Client: This site on a ComF family protein from a Marinimicrobia bacterium puts acidic side chains and loop backbone beside a hydrophobic patch. How does one minibinder suit both kinds of surface?

The target is: MIDLLYPPICICCENRMAEEEVICESCLSELEPTNMGNWMTNVTNHEYLDCTYSGWYFDEIFQQMIHEMKYLESRMVAQIFGHNLGILLREELSGLGIDAVIPVPLHSARLRERGFNQSALLGRAISEELAIVCSENILFRKRNTVSQTKLGAEERKQNMSSAFFAKDIGGFNRFLLIDDILTTGSTLSACAEALKSKGADFVGAVTAGTPLPSIASIKEIQNAEA

The starting binder is: RQEVLERLRRIYDEMSEKYSHNEVLVQILRVMYHEFRRLVRRSFRRYGRISRRGFRKWLRRLMRELGGDDDPELDEMADEFIRAIRELVREQ

In silico complex, binder last:
Amino acid sequence: MIDLLYPPICICCENRMAEEEVICESCLSELEPTNMGNWMTNVTNHEYLDCTYSGWYFDEIFQQMIHEMKYLESRMVAQIFGHNLGILLREELSGLGIDAVIPVPLHSARLRERGFNQSALLGRAISEELAIVCSENILFRKRNTVSQTKLGAEERKQNMSSAFFAKDIGGFNRFLLIDDILTTGSTLSACAEALKSKGADFVGAVTAGTPLPSIASIKEIQNAEA
Amino acid sequence: RQEVLERLRRIYDEMSEKYSHNEVLVQILRVMYHEFRRLVRRSFRRYGRISRRGFRKWLRRLMRELGGDDDPELDEMADEFIRAIRELVREQ
């Protein structure tokens, strides 16, 4: 009855939709793929990471979709991103020999507040698309990293590296971390360190989005390598 | 709006191919393209056309980020892109 009076609408443009989806094809096509292969040159914290990829640039429409995923509990948005991310990056990832996809763990307090881990939903969706196992039981957050706001950037980086631990990785050697947004890479680097401390040979990372780099940062990378 | 975005994309594609020999220039061109694309979308949503104030603000910021370097190929690429964008804006 509600569906007859309230047909499905797109969460981005509010146009009516014929299908049971949350985002229309027109709005999905507005997302801008990065198409930049390995993104290591744009990440300031890539220690322990062997590669990084991001699907789309963090622009206004991406931000609107991520907001729906995080705050309105739209598990369908997470599924759409994960599926499309797997399609978008299949060629880049196919030669890496990845044994398992590892979602970045959400702190238990935030999981309780939010009700789900969006990175786990992304991880399950991309792993189905790539036919790779998704393992949610290898990497965990340690408890209680209070006082993070009192630390400088370098101290937060070091504190973050102690924020995760990995169980025995068994026969797995090559991992792909999945998270929603790549900024500095501090969280992903800390996760990779934990996995490598247990003997991982390779840890890559994939995120749904990343901000556009500044021209200054592009110039600095060129100068550093010259 | 759609027509403007399609013309902008064609400018970007053509220049990206022209400068494909220099990855740094292509990366800088990509940033210029995406930042202006964001401006176009925002301006049309708010005003139904490209805001002239918004264009001047974008250009001022871009010139600041490019700096006064003595890289003649960067200067040439930036001037070419800016010239194409000025023409696109003037036709509004």

Consultant: All structures and outcomes here are computed, not measured, so real binding may differ. Binder helix 2 spans the site, with V24, I28 and V31 against the target stretch from L212 to Q222. Binder R30 and H34 meet target Y57, and arginines farther along pair with target E30, E32 and E60. Binder helix 3 reaches target I215 and K219.

Client: What happens with R30→Y in helix 2 and L74→N in helix 4?

Consultant: This candidate is predicted to bind worse. Binder R30 originally hydrogen-bonds to the backbone of target T34 and rests on Y57, while binder L74 only grazes target K219. The mutant cannot be placed reliably, so there are no new contacts to explain the decline. The starting sequence remains the working design.

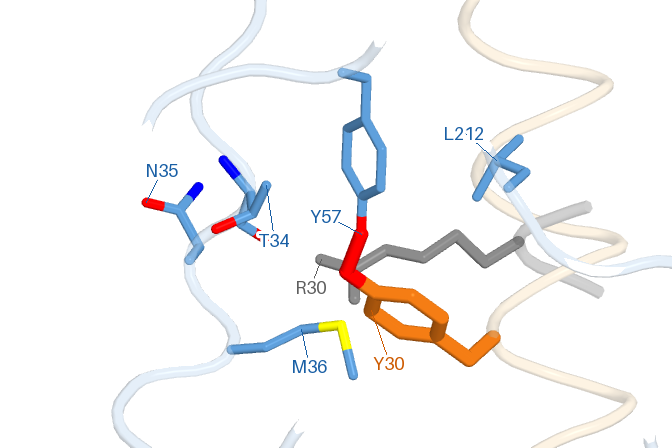
Binder R30→Y near target T34, M36 and Y57, with the old side chain gray, the new one orange and target residues blue. Throughout, dashed lines are the polar contacts of just the one model drawn; some don't hold up in repeat predictions, and the text doesn't count them.

Client: And M15→L in helix 1, with R30→H and R41→K in helix 2?

Consultant: Predicted binding is improved. Binder H30 gives up the bond to target T34 but nestles against M36, W39 and Y57, hydrogen-bonding to Y57. A compact polar ring plausibly suits these neighbors. Binder K41 keeps the salt bridge to target E30 and adds a bond to its backbone, binder H34 gains a hydrogen bond to target E32, and position 15 has no lasting contact. No single mutation can take the credit, and all three enter the working design.

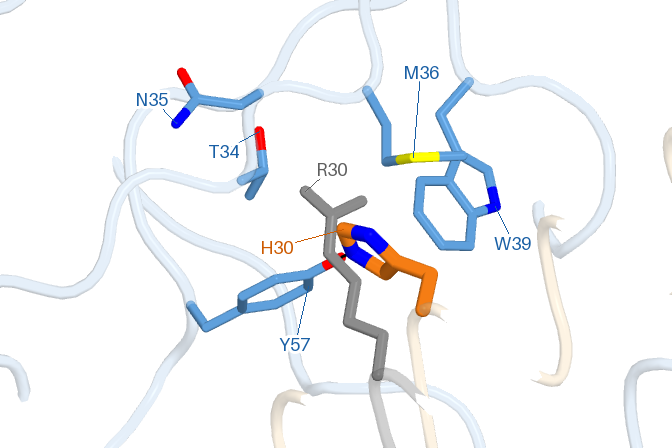
Binder R30→H beside target T34, M36, W39 and Y57.

Client: What about E65→A in helix 3?

Consultant: It is far inferior by the score. Binder E65 bonds to target K219 through its own backbone, which alanine could in principle also do. Yet the candidate has no dependable docked arrangement, and the contacts leave so large a drop unexplained. E65 stays.

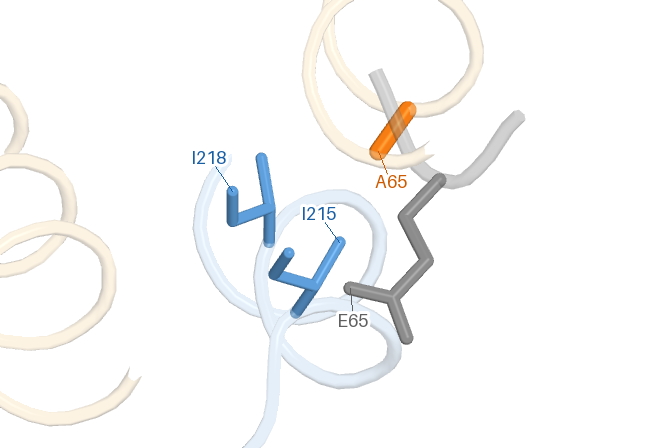
Binder E65→A near target I215 and I218.

Client: How does V24→I in helix 2 fare?

Consultant: Predicted binding is essentially unchanged. Either side chain lies against target Q222, and the extra carbon finds no new partner. The working design keeps valine.

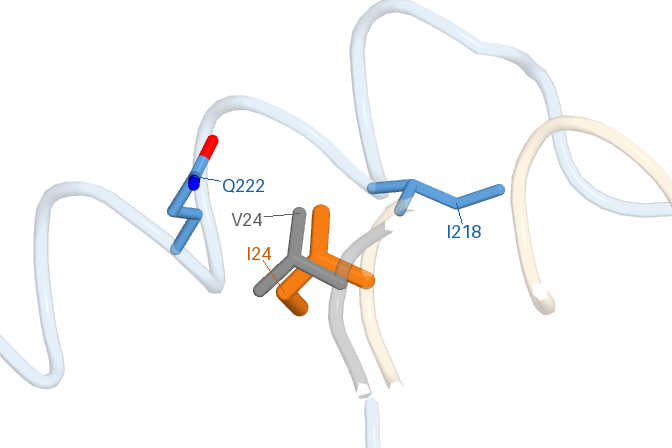
Binder V24→I with target I218 and Q222.

Client: Suppose helix 2 takes both V24→N and I28→N.

Consultant: That candidate is predicted to bind worse and is set aside. Both asparagines and binder Q27 form hydrogen bonds to target Q222, and binder M32 reaches target I215. However, binder position 28 leaves target I215 and I218, and Q27 also loses I218. Polar groups can already bond to water, so the new bonds probably fail to repay the lost hydrophobic contact.

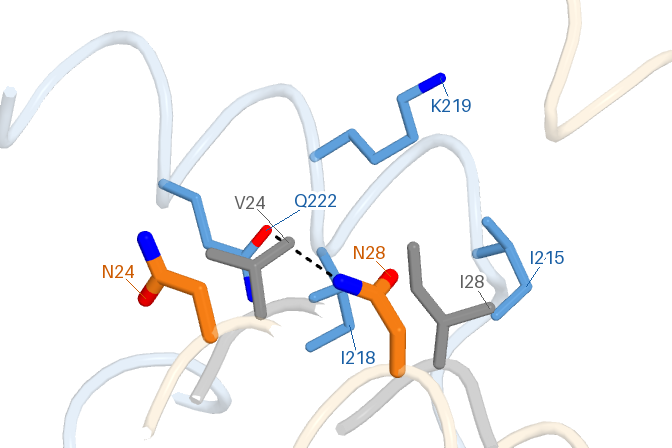
Binder I28→N and V24→N near target I215, I218, K219 and Q222.

Client: What does L88→I in helix 4 do?

Consultant: It leaves predicted binding about the same. Neither residue engages the target consistently, and the swap preserves size and hydrophobicity. L88 is retained.

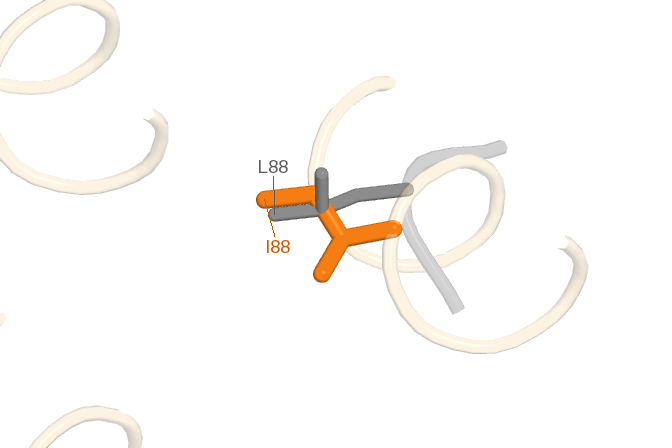
Binder L88→I, with no target residue near enough to draw.

Client: And I28→Q alone?

Consultant: Predicted binding is greatly reduced, so I28 stays. Glutamine still touches target I215 and I218, and binder M32 joins it on I215, but the backbones of binder E65 and L66 lose their bonds to target K219. The likely cost is an amide pressed against hydrocarbon that cannot satisfy its hydrogen bonds. Touching the same residues does not mean matching their chemistry.

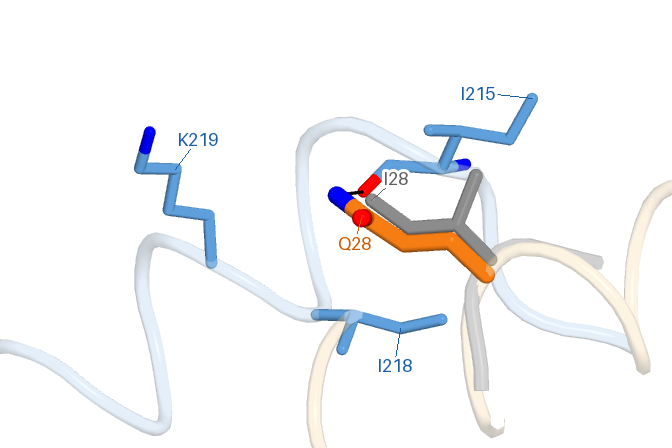
Binder I28→Q beside target I215, I218 and K219.

Client: What comes of Q27→Y with H34→N, both in helix 2?

Consultant: The pair is inferior by the score and is not kept. Binder Q27 touches target I218, and tyrosine extends that to M36, W39 and P213. Binder N34 stays on target Y57 and L212 but loses histidine's packing and hydrogen bond with E32. Binder V31 also leaves target I215, and binder E65 releases target K219. These losses may outweigh tyrosine's wider reach, though the mutations cannot be judged separately.

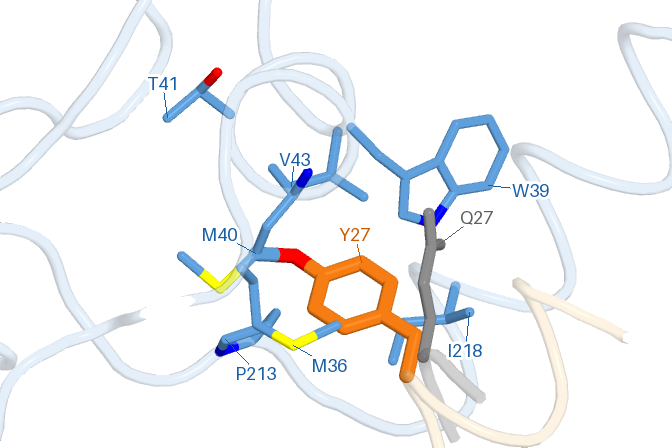
Binder Q27→Y among target M36, W39, P213 and I218.

Client: How about E65→P?

Consultant: It is predicted to bind worse. Proline keeps the backbone bond to target K219 and adds contact with I215, so the interface offers no clear cause. Lacking an amide hydrogen, it may strain helix 3. The working design is unaltered.

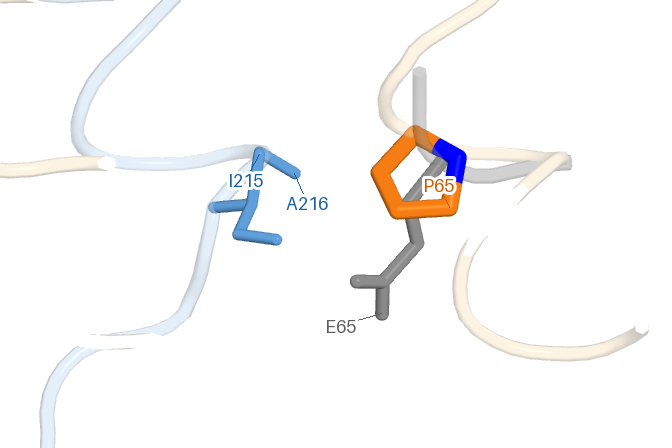
Binder E65→P next to target I215 and A216.

Client: What if helix 2 carries E35→R, K41→F and R45→W?

Consultant: Predicted binding is reduced, and none is adopted. Binder R35 settles on target L212, which glutamate only brushes. Binder F41 touches target E30 without lysine's salt bridge or hydrogen bond, and binder W45 loses the salt bridge to target E60 with no steady replacement. Binder V31 also loses target I215, and binder H34 its bond to target E32. Aromatic rings seem poor substitutes for positive charges along this acidic edge.

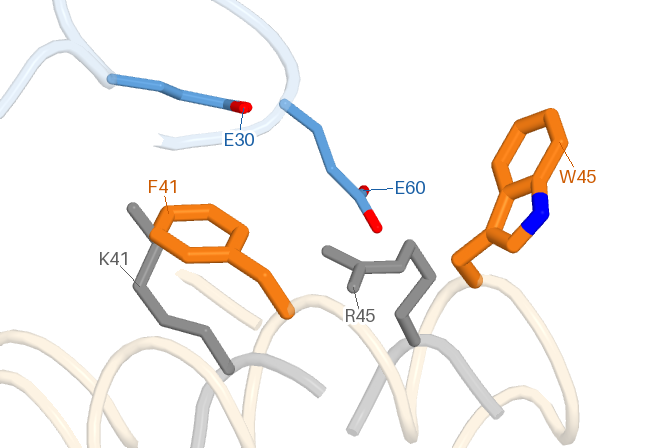
Binder K41→F and R45→W with target E30 and E60.

Client: And R37→Y in helix 2 together with E65→D?

Consultant: The candidate is about level by the score, so the working design stands. Binder Y37 trades a salt bridge with target E32 for packing on it. Binder D65 preserves the backbone bond to target K219 and touches I215. That particular salt bridge appears dispensable, at least in this pairing.

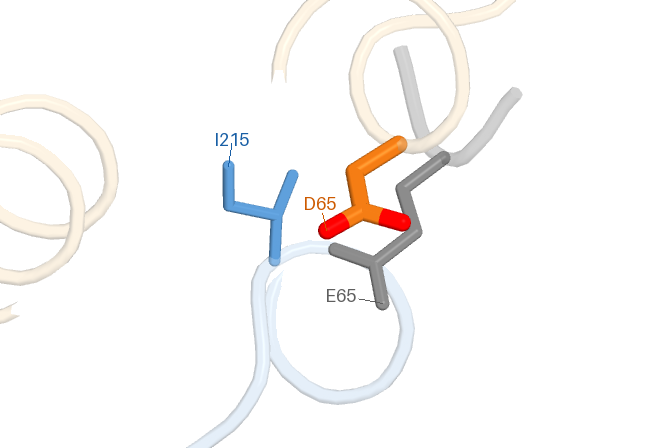
Binder E65→D beside target I215.

Client: What about V24→R, with L62→F and L66→N in helix 3?

Consultant: This set is inferior by the score and is dropped. Binder R24 and Q27 gain hydrogen bonds to target Q222, and binder F62 meets target I215 more fully than leucine does. Binder N66 bonds to target K219 but no longer covers I215. Binder Q27 and I28 both leave target I218, with I28 now touching K219, and binder E65 loses its backbone bond. Again, added polar contacts may not compensate for disturbed packing on the target's isoleucines.

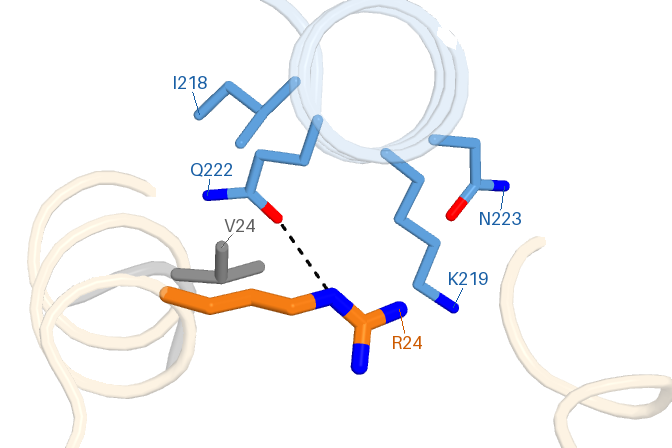
Binder V24→R near target I218, K219, Q222 and N223.

Client: How do H30→I and R38→Y in helix 2 compare?

Consultant: Together they are predicted to bind far worse, and neither is carried forward. Binder I30 still touches target Y57 but loses the hydrogen bond to it, along with M36 and W39. Binder R38 contacts target E32 and L212, with a salt bridge to E32 and a bond to the F58 backbone, whereas tyrosine merely rests on D59. Both positions shed polar bonds and packing, so either could be responsible.

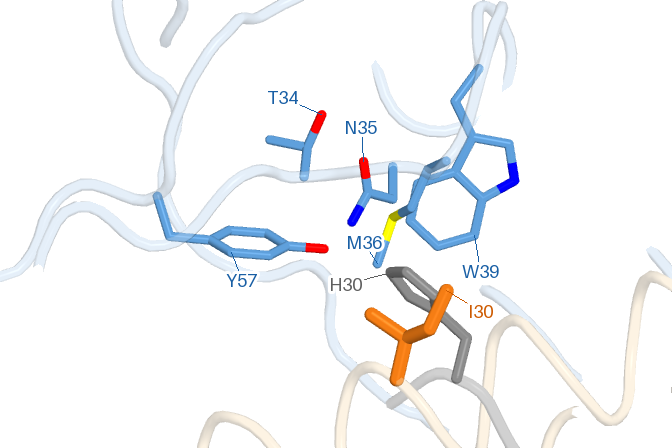
Binder H30→I beside target T34, M36, W39 and Y57.

Client: And Q27→M with R38→I?

Consultant: This candidate is superior by the score and becomes the working design. Binder M27 keeps target I218 and adds W39, a plausible fit for a flexible nonpolar chain. Binder I38 gives up arginine's polar bonds and lies against target E32 and D59.

The neighbors adjust too. Binder K41 moves its salt bridge from target E30 to E32 and bonds to the L31 backbone. Binder H34 gains the backbone of target T34 while leaving L212, and binder V31 leaves target I215. The benefit could come from either mutation or from this rearrangement.

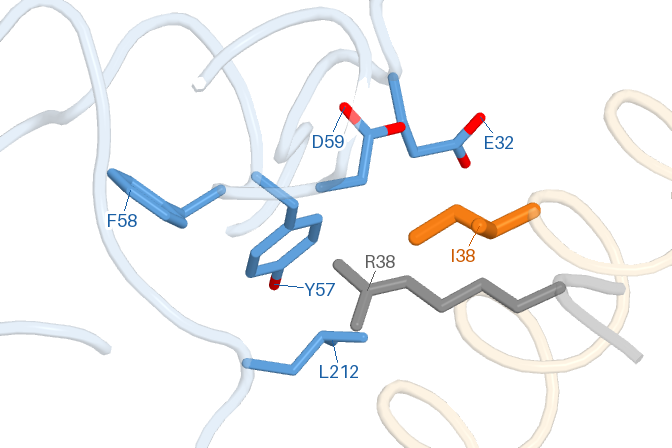
Binder R38→I among target E32, Y57, F58, D59 and L212.

Client: What does M63→R in helix 3 give?

Consultant: Predicted binding is improved, and R63 joins the working design. Neither residue has a persistent target contact, so the interface does not explain it. An effect on the binder's fold or overall charge is only a conjecture.

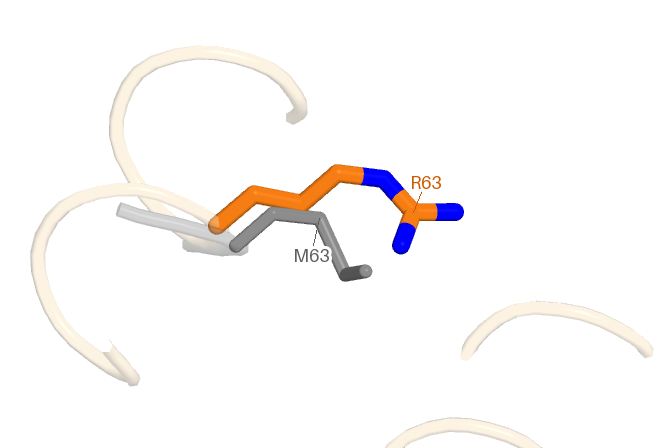
Binder M63→R, with no target residue close enough to show.

Client: On that background, what about V24→I plus E65→A?

Consultant: Predicted binding is roughly unchanged, and the pair is left out. Binder I24 now reaches target I218 and I221 as well as Q222. Binder A65 keeps target I215 but loses the backbone bond to K219. Given alanine's large earlier penalty, either the extra packing offsets it or this background tolerates it better.

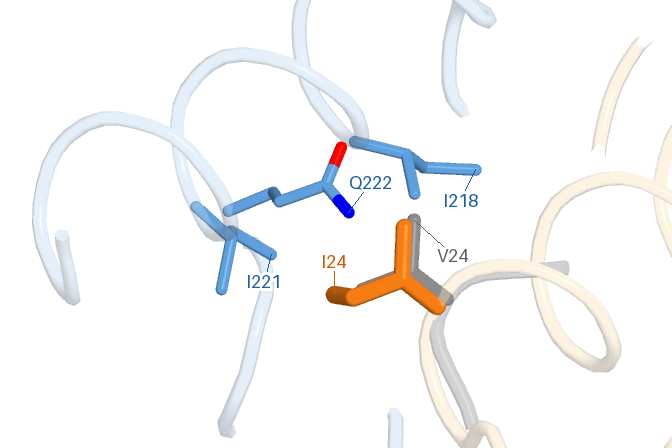
Binder V24→I with target I218, I221 and Q222.

Client: Which design is best overall?

Consultant: The one carrying M15→L, Q27→M, R30→H, R38→I, R41→K and M63→R, which is predicted to bind far better than the start.

Its sequence is: RQEVLERLRRIYDELSEKYSHNEVLVMILHVMYHEFRILVKRSFRRYGRISRRGFRKWLRRLRRELGGDDDPELDEMADEFIRAIRELVREQ

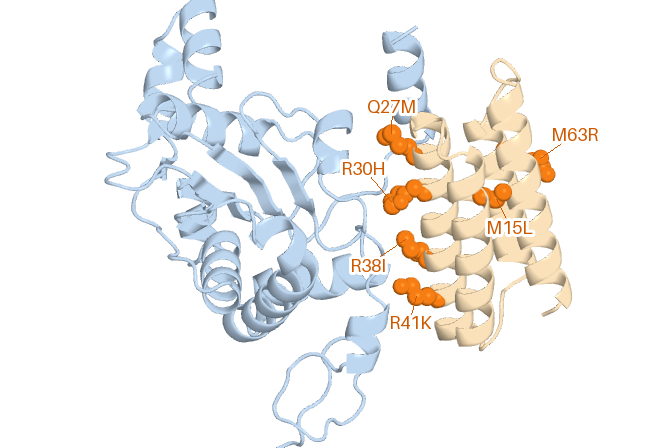
The whole final complex, with the target pale blue, the binder pale orange and side chains that differ from the start as orange spheres.

Client: So what does this target want from a binder?

Consultant: The predictions favor a helix whose chemistry changes along its length. At one end they favor nonpolar side chains: binder I28 and L66 on target I215, binder I28 and M27 on target I218, and valine or isoleucine at binder position 24. The case for I28 is clearest, because a single mutation isolates it.

In the middle they favor rings that both pack and hydrogen-bond, with binder H30 bonding to target Y57 and the T34 backbone, and binder H34 to target E32. At the acidic end they favor positive charges at binder positions 41 and 45, which finish against target E30 and E32, while position 38 accepts isoleucine. These preferences rest on grouped mutations and are less certain. Away from the interface, they favor binder R63.

They disfavor amides at binder position 28, proline at 65, and aromatic replacements for the charges at 41 and 45. Alanine at 65 is a risk that depends on context. Above all, they argue against giving up packing on target I215 and I218 for extra hydrogen bonds to Q222.